User: The target is 6-carboxy-5,6,7,8-tetrahydropterin synthase from a Planctomycetota bacterium.

Target sequence: MRKYTVRVSKDYLGFCSAHFIVFGNNVCERLHGHNYQVAAEIEDELKADHLVFDFIEFKQILEGITDSLDHRMLIPLNSDTLGVEVTEENVRITSDEKEWVIPRDDCVLLPIENTTAELLARWVSGQLSEKLEAKLGQLPRVLRVEVFESPGQSATIELRNEA

Starting minibinder: SKEEEEEKKIKELVAKQAEKIIKLFKGVKDVERIKEALRSYLLLLRTEGEGLSQKIKKKIREETLKKLEKTKNKEEVLKLLEELAN

The predicted pose of the binder on its target:
């Protein structure tokens, strides 16, 4: 069975977000931000209309996902090393002697362990998987999501639906 | 059976996350924020537990989301989270 890959990679498919990561030696880096970019591709057989997936719809789904991260502080709820507490007004984050208190509505709370490009790609792939399954009636055979922290610097997750 | 064993492992992943949400969102009154935390995790379940059945993960995700969307207040959401954590 012949398979085709469709890919979207547009300048506007991105999000400007603040974060910090915890390195392997449990050192939390200083707060900073990136202009992230997202690219994604779907590999599958053609549907009856001879498309893998409509490009316009693909871009719209991705834009909704990136908009949900844009202009937000990325919070790793499942961090092994950061203390995280969510209140009605704020998110409080602690690391050793450091403390950040950020308005809750400025944060997006992600169920990931660290806000690395790799784990952001994983999070985006989950959101995208749900939207694609809703539109297609099933998961695509291959989904690939690439998150760029900066030009030329990215991480990719590949999800296969082969069972 | 292998299917029962995998289902148990996947439920344990959800249980662990439910416990974390209960702890981290203790001071939150806005029910939708708590529900969003669980929803976001359930959408990652596909990538949790490498090697475990995607069919079983989908079943658990859909069953859990259905229960979550029926909840209307913090008490009901916390009751669901506690049930999941057990």
């Amino acid at each position: 069975m012949r398979k085709y890959t469709v890919r979207v990679s547009k300048d506007y498919l991105g999000f400007c977000s603040a974060h910090f990561i915890v390195f392997g030696n449990n050192v939390c880096e200083r707060l900073h931000g990136h202009n992230y970019q997202v690219a994604a591709e779907i590999e599958d057989e053609l549907k009856a209309d001879h498309l893998v997936f409509d490009f316009i719809e693909f871009k719209q789904i991705l834009e909704g996902i990136t908009d949900s991260l844009d202009h937000r502080m990325l919070i790793p709820l499942n961090s092994d090393t950061l203390g995280v507490e969510v209140t009605e007004e704020n998110v409080r984050i602690t690391s050793d002697e450091k403390e950040w208190v950020i308005p809750r509505d400025d944060c997006v709370l992600l169920p990931i362990e660290n806000t690395t490009a790799e784990l952001l790609a994983r999070w985006v792939s989950g959101q995208l998987s749900e939207k694609l399954e809703a539109k297609l009636g099933q998961l695509p055979r291959v989904l690939r999501v690439e998150v760029f922290e900066s030009p030329g610097q990215s991480a990719t997750i590949e999800l296969r639906n082969e069972a | 059976s292998k299917e029962e064993e995998e289902e148990k492992k996947i439920k344990e992943l959800v249980a662990k996350q439910a416990e974390k949400i209960i702890k981290l969102f203790k001071g939150v009154k806005d029910v939708e924020r708590i529900k969003e935390a669980l929803r976001s995790y359930l959408l990652l379940l596909r990538t949790e537990g490498e090697g475990l059945s995607q069919k079983i993960k989908k079943k658990i995700r859909e069953e859990t989301l259905k229960k979550l969307e029926k909840t209307k207040n913090k008490e009901e959401v916390l009751k669901l989270l506690e049930e999941l954590a057990n």

All structures and outcomes here are predictions, with no binding measurements behind them.

If we make T47V/E48L, do we lose predicted affinity?

Advisor: No, we are predicted to gain it, and this candidate becomes the parent. At the end of the binder's second helix, V47 keeps threonine's contacts with target R122 and L159 and adds G126. Replacing a hydroxyl with a methyl plausibly suits this partly nonpolar patch. L48 gives up a salt bridge to target R122 but escapes the like charge of E113.

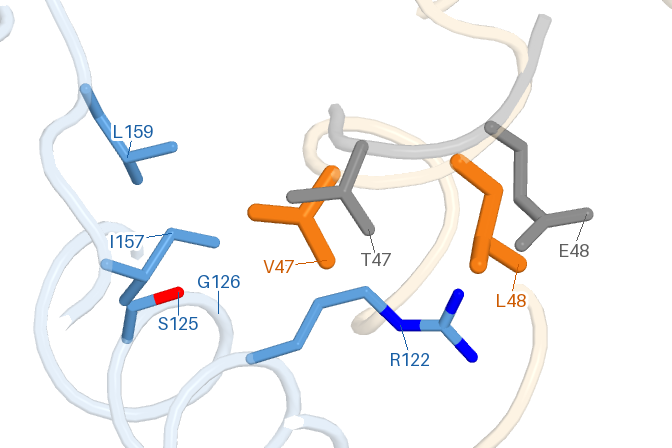
T47V/E48L near target R122, G126 and L159, with old side chains gray, new ones orange and target residues blue. Only one of the repeated predictions is pictured each time, with dashes for its possible hydrogen bonds; the text goes by what most predictions agree on, which may be fewer bonds.

User: Is V28D/K29Y expected to bind less well than the parent?

Advisor: Yes, much weaker binding is predicted. In the binder's first loop, V28 rests against target V86 and T87, while D28 loses both and brings a negative charge near E88. Y29 also loses the backbone hydrogen bond to target E88. Either change could loosen the loop.

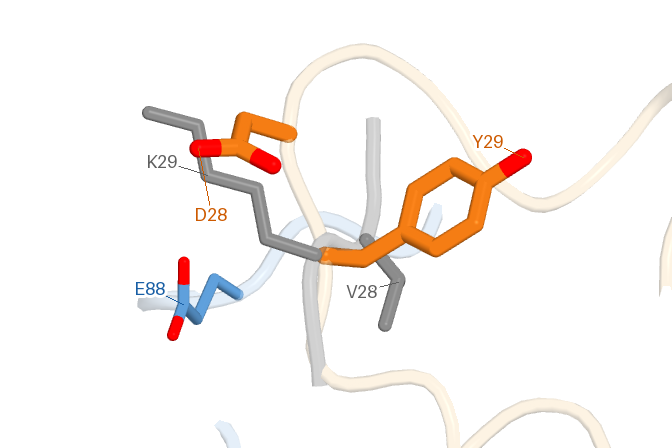
V28D/K29Y beside target E88, with the old binder overlaid on the new pose.

User: How does L24F/R61G change computed affinity?

Advisor: It probably lowers it sharply. In the first helix, F24 keeps leucine's contacts with target L77, V84 and V86, but neighboring binder F25 loses L77, perhaps through crowding. G61 removes a salt bridge to target E130, and glycine may also destabilize the third helix.

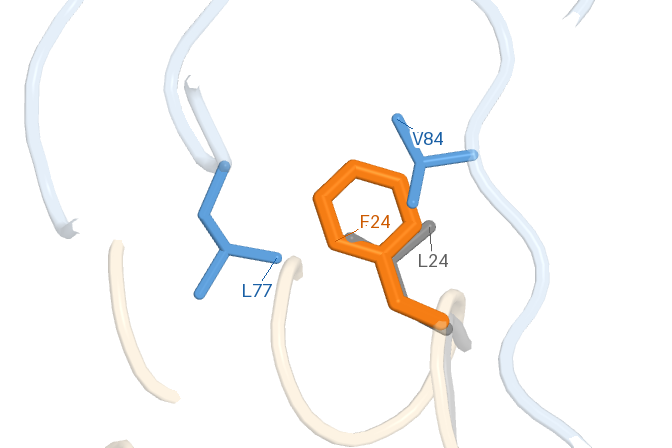
L24F with target L77 and V84.

User: True or false: K20Y/R46K is predicted to make the binder weaker.

Advisor: True, it is predicted to become far weaker. K20, in the first helix, only grazes the target, whereas Y20 hydrogen-bonds to target N78 and D80. K46, in the second helix, retains arginine's salt bridges to target E130 and E133. These contacts do not explain the drop.

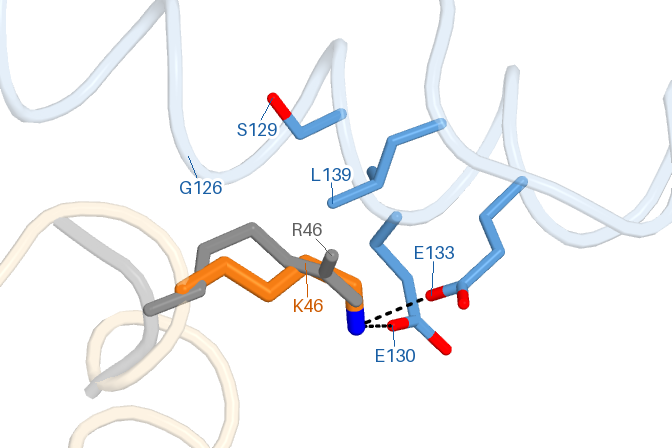
R46K among target S129, E130, E133 and L139.

User: In which direction does F25V/Y41K push modelled binding?

Advisor: Steeply downward in the prediction, with no reliable placement of the binder. In the parent, F25 sits against hydrophobic target L77, V86 and L109, and second-helix Y41 lies on target P111. Valine may be too short to fill the first site, and charged lysine may suit the second poorly.

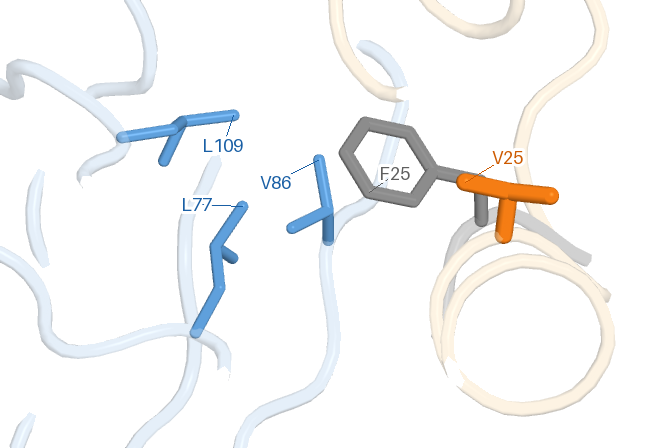
F25V with target L77, V86 and L109.

User: If we make G27R/V28I/L48W, do we lose predicted affinity?

Advisor: Yes, predicted affinity falls a long way, and the complex is too uncertain to read new contacts. In the parent, G27 skims the target's V86 strand, V28 touches V86 and T87, and L48 meets target R122. Each mutation adds bulk to a binder loop, so crowding is possible, but the cause is unresolved.

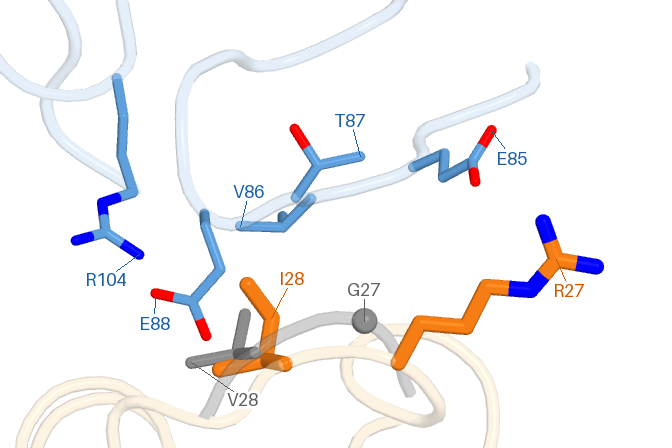
V28I and G27R near target E85, V86, T87 and E88.

User: Is F25L/Y41H predicted to bind less well than the parent?

Advisor: Yes, far weaker binding is expected, again without a trustworthy binding mode. Leucine remains hydrophobic but lacks F25's broad ring against target L77, V86 and L109. Histidine offers target P111 a smaller, more polar ring than Y41. Large aromatics seem to matter at one or both positions.

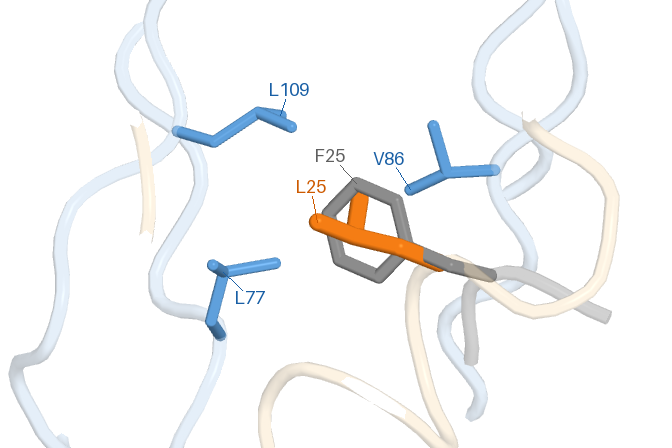
F25L with target L77, V86 and L109.

User: How does G27T/D30R/S40V change computed affinity?

Advisor: It probably lowers it. Like glycine, T27 hardly reaches the target. R30 keeps the loop's backbone hydrogen bond to target E88 and adds a salt bridge there, and V40 sits closer to target P111 than serine does. However, binder K29 loses its packing with target E88, and binder K58 its salt bridge to E133, which may offset those additions.

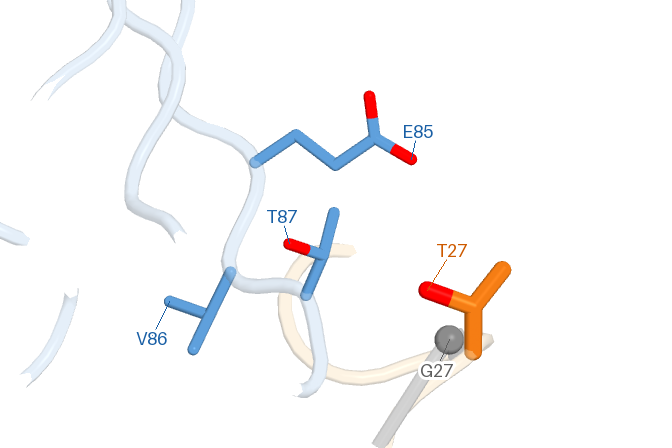
G27T beside target E85, V86 and T87.

User: True or false: Q17E/V28A is expected to make the binder weaker.

Advisor: True, it is modelled as much weaker. E17, in the first helix, preserves glutamine's hydrogen bond to target N78. The smaller A28 keeps target V86 but loses T87, and the loop trades the backbone hydrogen bonds from K29 and D30 to target E88 for other contacts. Valine may hold the loop in position, though the new charge at 17 could also contribute.

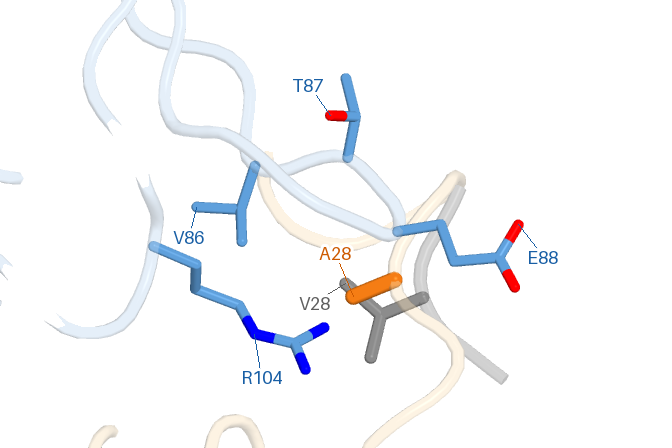
V28A with target V86, T87, E88 and R104.

User: In which direction does L24Q/L44E push modelled binding?

Advisor: Upward, by prediction, and this candidate is the new parent. Q24 exchanges leucine's packing on target L77 and V84 for a hydrogen bond to the L77 backbone, keeping its backbone bond to V86. In the second helix, E44 still lies against target P111 and W123 and adds a salt bridge to R122. Both mutations plausibly satisfy polar groups bordering hydrophobic surface.

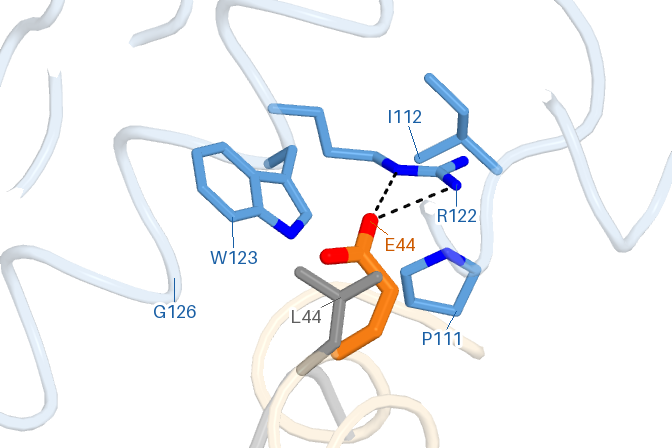
L44E among target P111, R122 and W123.

User: If we make G27N/S40A, do we lose predicted affinity?

Advisor: No, predicted affinity is kept at about the same level, so the parent stays. N27 adds a hydrogen bond to target E85 that glycine lacks, and A40 touches target P111 as serine does in this parent. An exposed hydrogen bond may gain little because it competes with water.

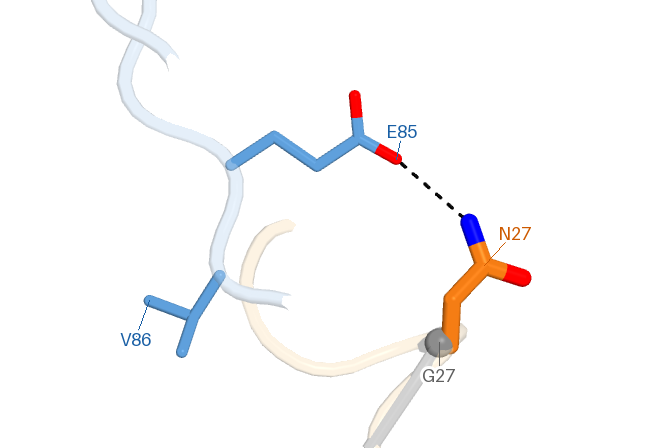
G27N beside target E85 and V86.

User: Is K20R/Y41F/L43I expected to bind less well than the parent?

Advisor: No, better binding is predicted, and these mutations are carried forward. R20 settles against target N78, which lysine only brushes. F41 keeps the contact with target P111, suggesting tyrosine's hydroxyl is dispensable. I43, in the second helix, retains target Q127 and E130 but loses G126. The gain may reflect a closer fit, though no single mutation can take the credit.

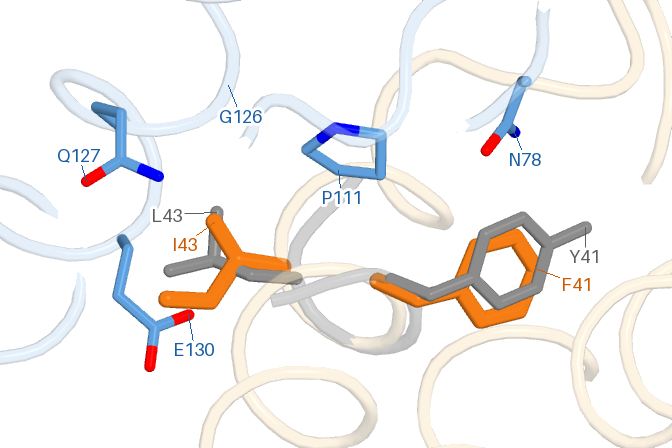
L43I and Y41F with target P111, Q127 and E130.

User: How does G27T/E44K change computed affinity?

Advisor: It probably lowers it greatly. K44 finds target E113 and the P111 backbone, but replaces the salt bridge to R122 with a like-charge encounter. That reversal is a plausible cause. T27 again makes little contact, yet nearby binder F25 and K29 lose packing, so it may share the blame.

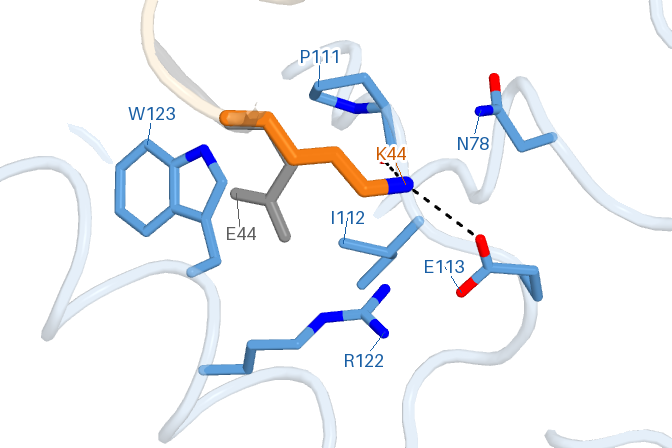
E44K among target P111, E113, R122 and W123.

User: True or false: R20V/E44N is predicted to make the binder weaker.

Advisor: True, it is expected to become weaker. V20 touches target L77 instead of N78. The shorter, neutral N44 keeps target W123 but loses P111 and the salt bridge to R122, consistent with glutamate's reach and charge being useful here.

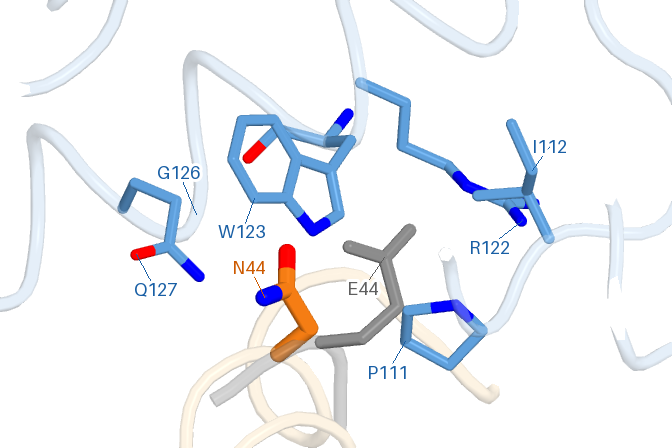
E44N near target P111, R122 and W123.

User: In which direction does Q24K/L48E push modelled binding?

Advisor: Nowhere much in the prediction, and the parent is retained. K24 preserves glutamine's hydrogen bond to the target L77 backbone, and its long chain lies against L77 and V84. L48 is by now only loosely engaged, and E48 sits near the like charge of target E113. Tolerating that return to glutamate hints that T47V mattered more in the first candidate.

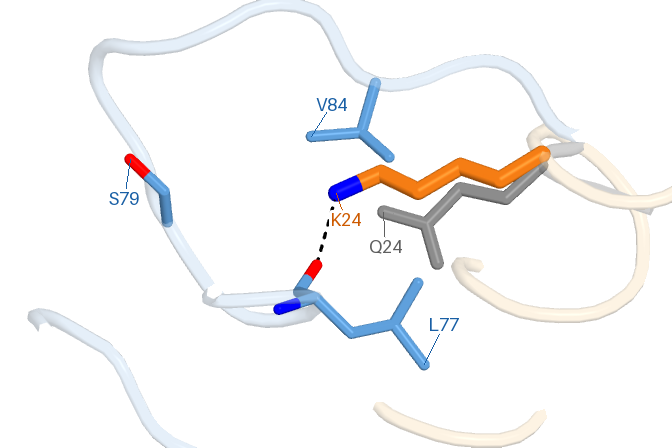
Q24K with target L77, S79 and V84.

User: If we make Q24M/K29R, do we lose predicted affinity?

Advisor: No, computed affinity holds about level, leaving the parent unchanged. M24 loses the hydrogen bond to target L77 but lies against it and V84, so packing may compensate. R29 reproduces lysine's contacts with target E88, as one would expect of a similar side chain bonding through its backbone.

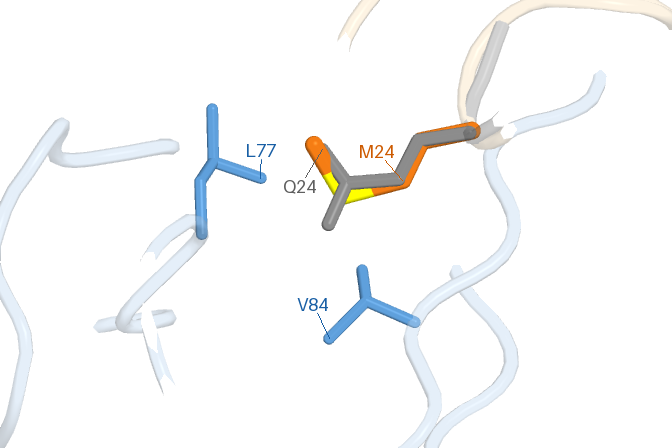
Q24M with target L77 and V84.

User: Is I43F/E44A/R46Q predicted to bind less well than the parent?

Advisor: Yes, far weaker binding is expected. F43 keeps target E130 but loses Q127. A44 gives up target R122 and W123 and scarcely reaches P111. Q46 touches target L139 but forfeits the salt bridges to E130 and E133. Stripping these complementary charges from the second helix likely contributes to the loss.

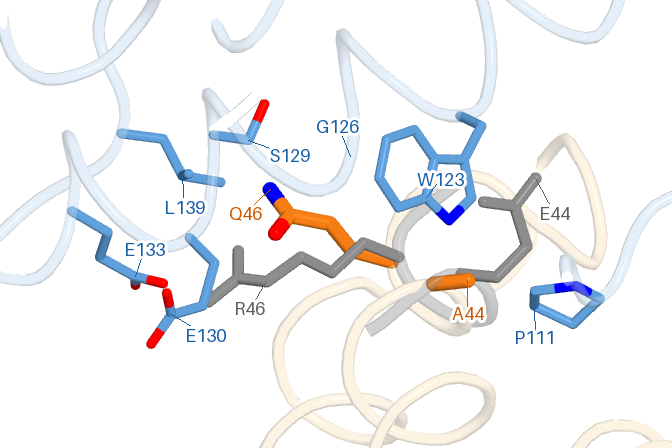
R46Q and E44A with target P111, W123, E130 and E133.

User: How does R20Q/L48R change computed affinity?

Advisor: It probably leaves it about unchanged, so the parent stays. Q20 hydrogen-bonds to target N78 in place of arginine's packing. R48 reaches much more than leucine does, hydrogen-bonding to target N78 and the P111 backbone and forming a salt bridge with E113. It also approaches positive target R122, which may cancel the benefit.

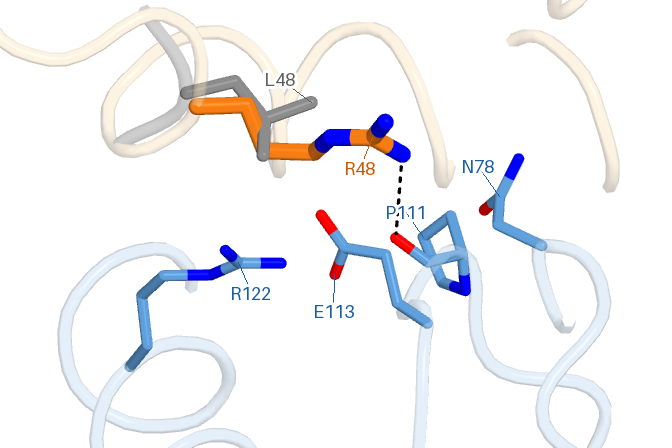
L48R among target N78, P111, E113 and R122.

User: Which design comes out best overall?

Advisor: The one carrying K20R/L24Q/Y41F/L43I/L44E/T47V/E48L. It is predicted to bind far better than the starting design, with a confidently modelled interface.

Final sequence: SKEEEEEKKIKELVAKQAERIIKQFKGVKDVERIKEALRSFLIELRVLGEGLSQKIKKKIREETLKKLEKTKNKEEVLKLLEELAN

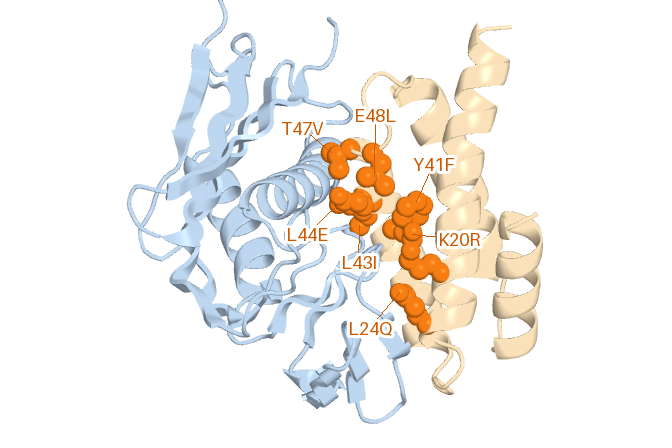
The whole final complex, with the target pale blue, the binder pale orange and side chains that differ from the start as orange spheres.

User: What does this target want from a binder?

Advisor: The predictions favor two anchoring regions, although every mutation comes with others, so individual preferences are inferences. In the first, binder F25 covers target L77, V86 and L109, and V28 rests on V86 and T87, while the backbone at 24, 29 and 30 hydrogen-bonds to target V86 and E88. Position 24 accepts flexible glutamine, lysine or methionine, and arginine or glutamine at 20 meets target N78 alongside binder Q17.

In the second, the predictions favor phenylalanine or tyrosine at binder 41 against target P111, an aliphatic residue at 43, and valine at 47 near target G126 and L159. Charges should complement the target, with binder E44 facing R122, and binder R46 and K58 facing its acidic E130/E133 patch. Position 48 tolerates leucine, glutamate or arginine.

They disfavor replacing the aromatics at 25 and 41 together, shrinking or charging V28, adding bulk at several loop positions at once, and reversing or removing the charge at 44. Even lysine at 46 appears in a much poorer candidate, so arginine is the safer choice, and extra polar contacts alone do not guarantee better predicted binding.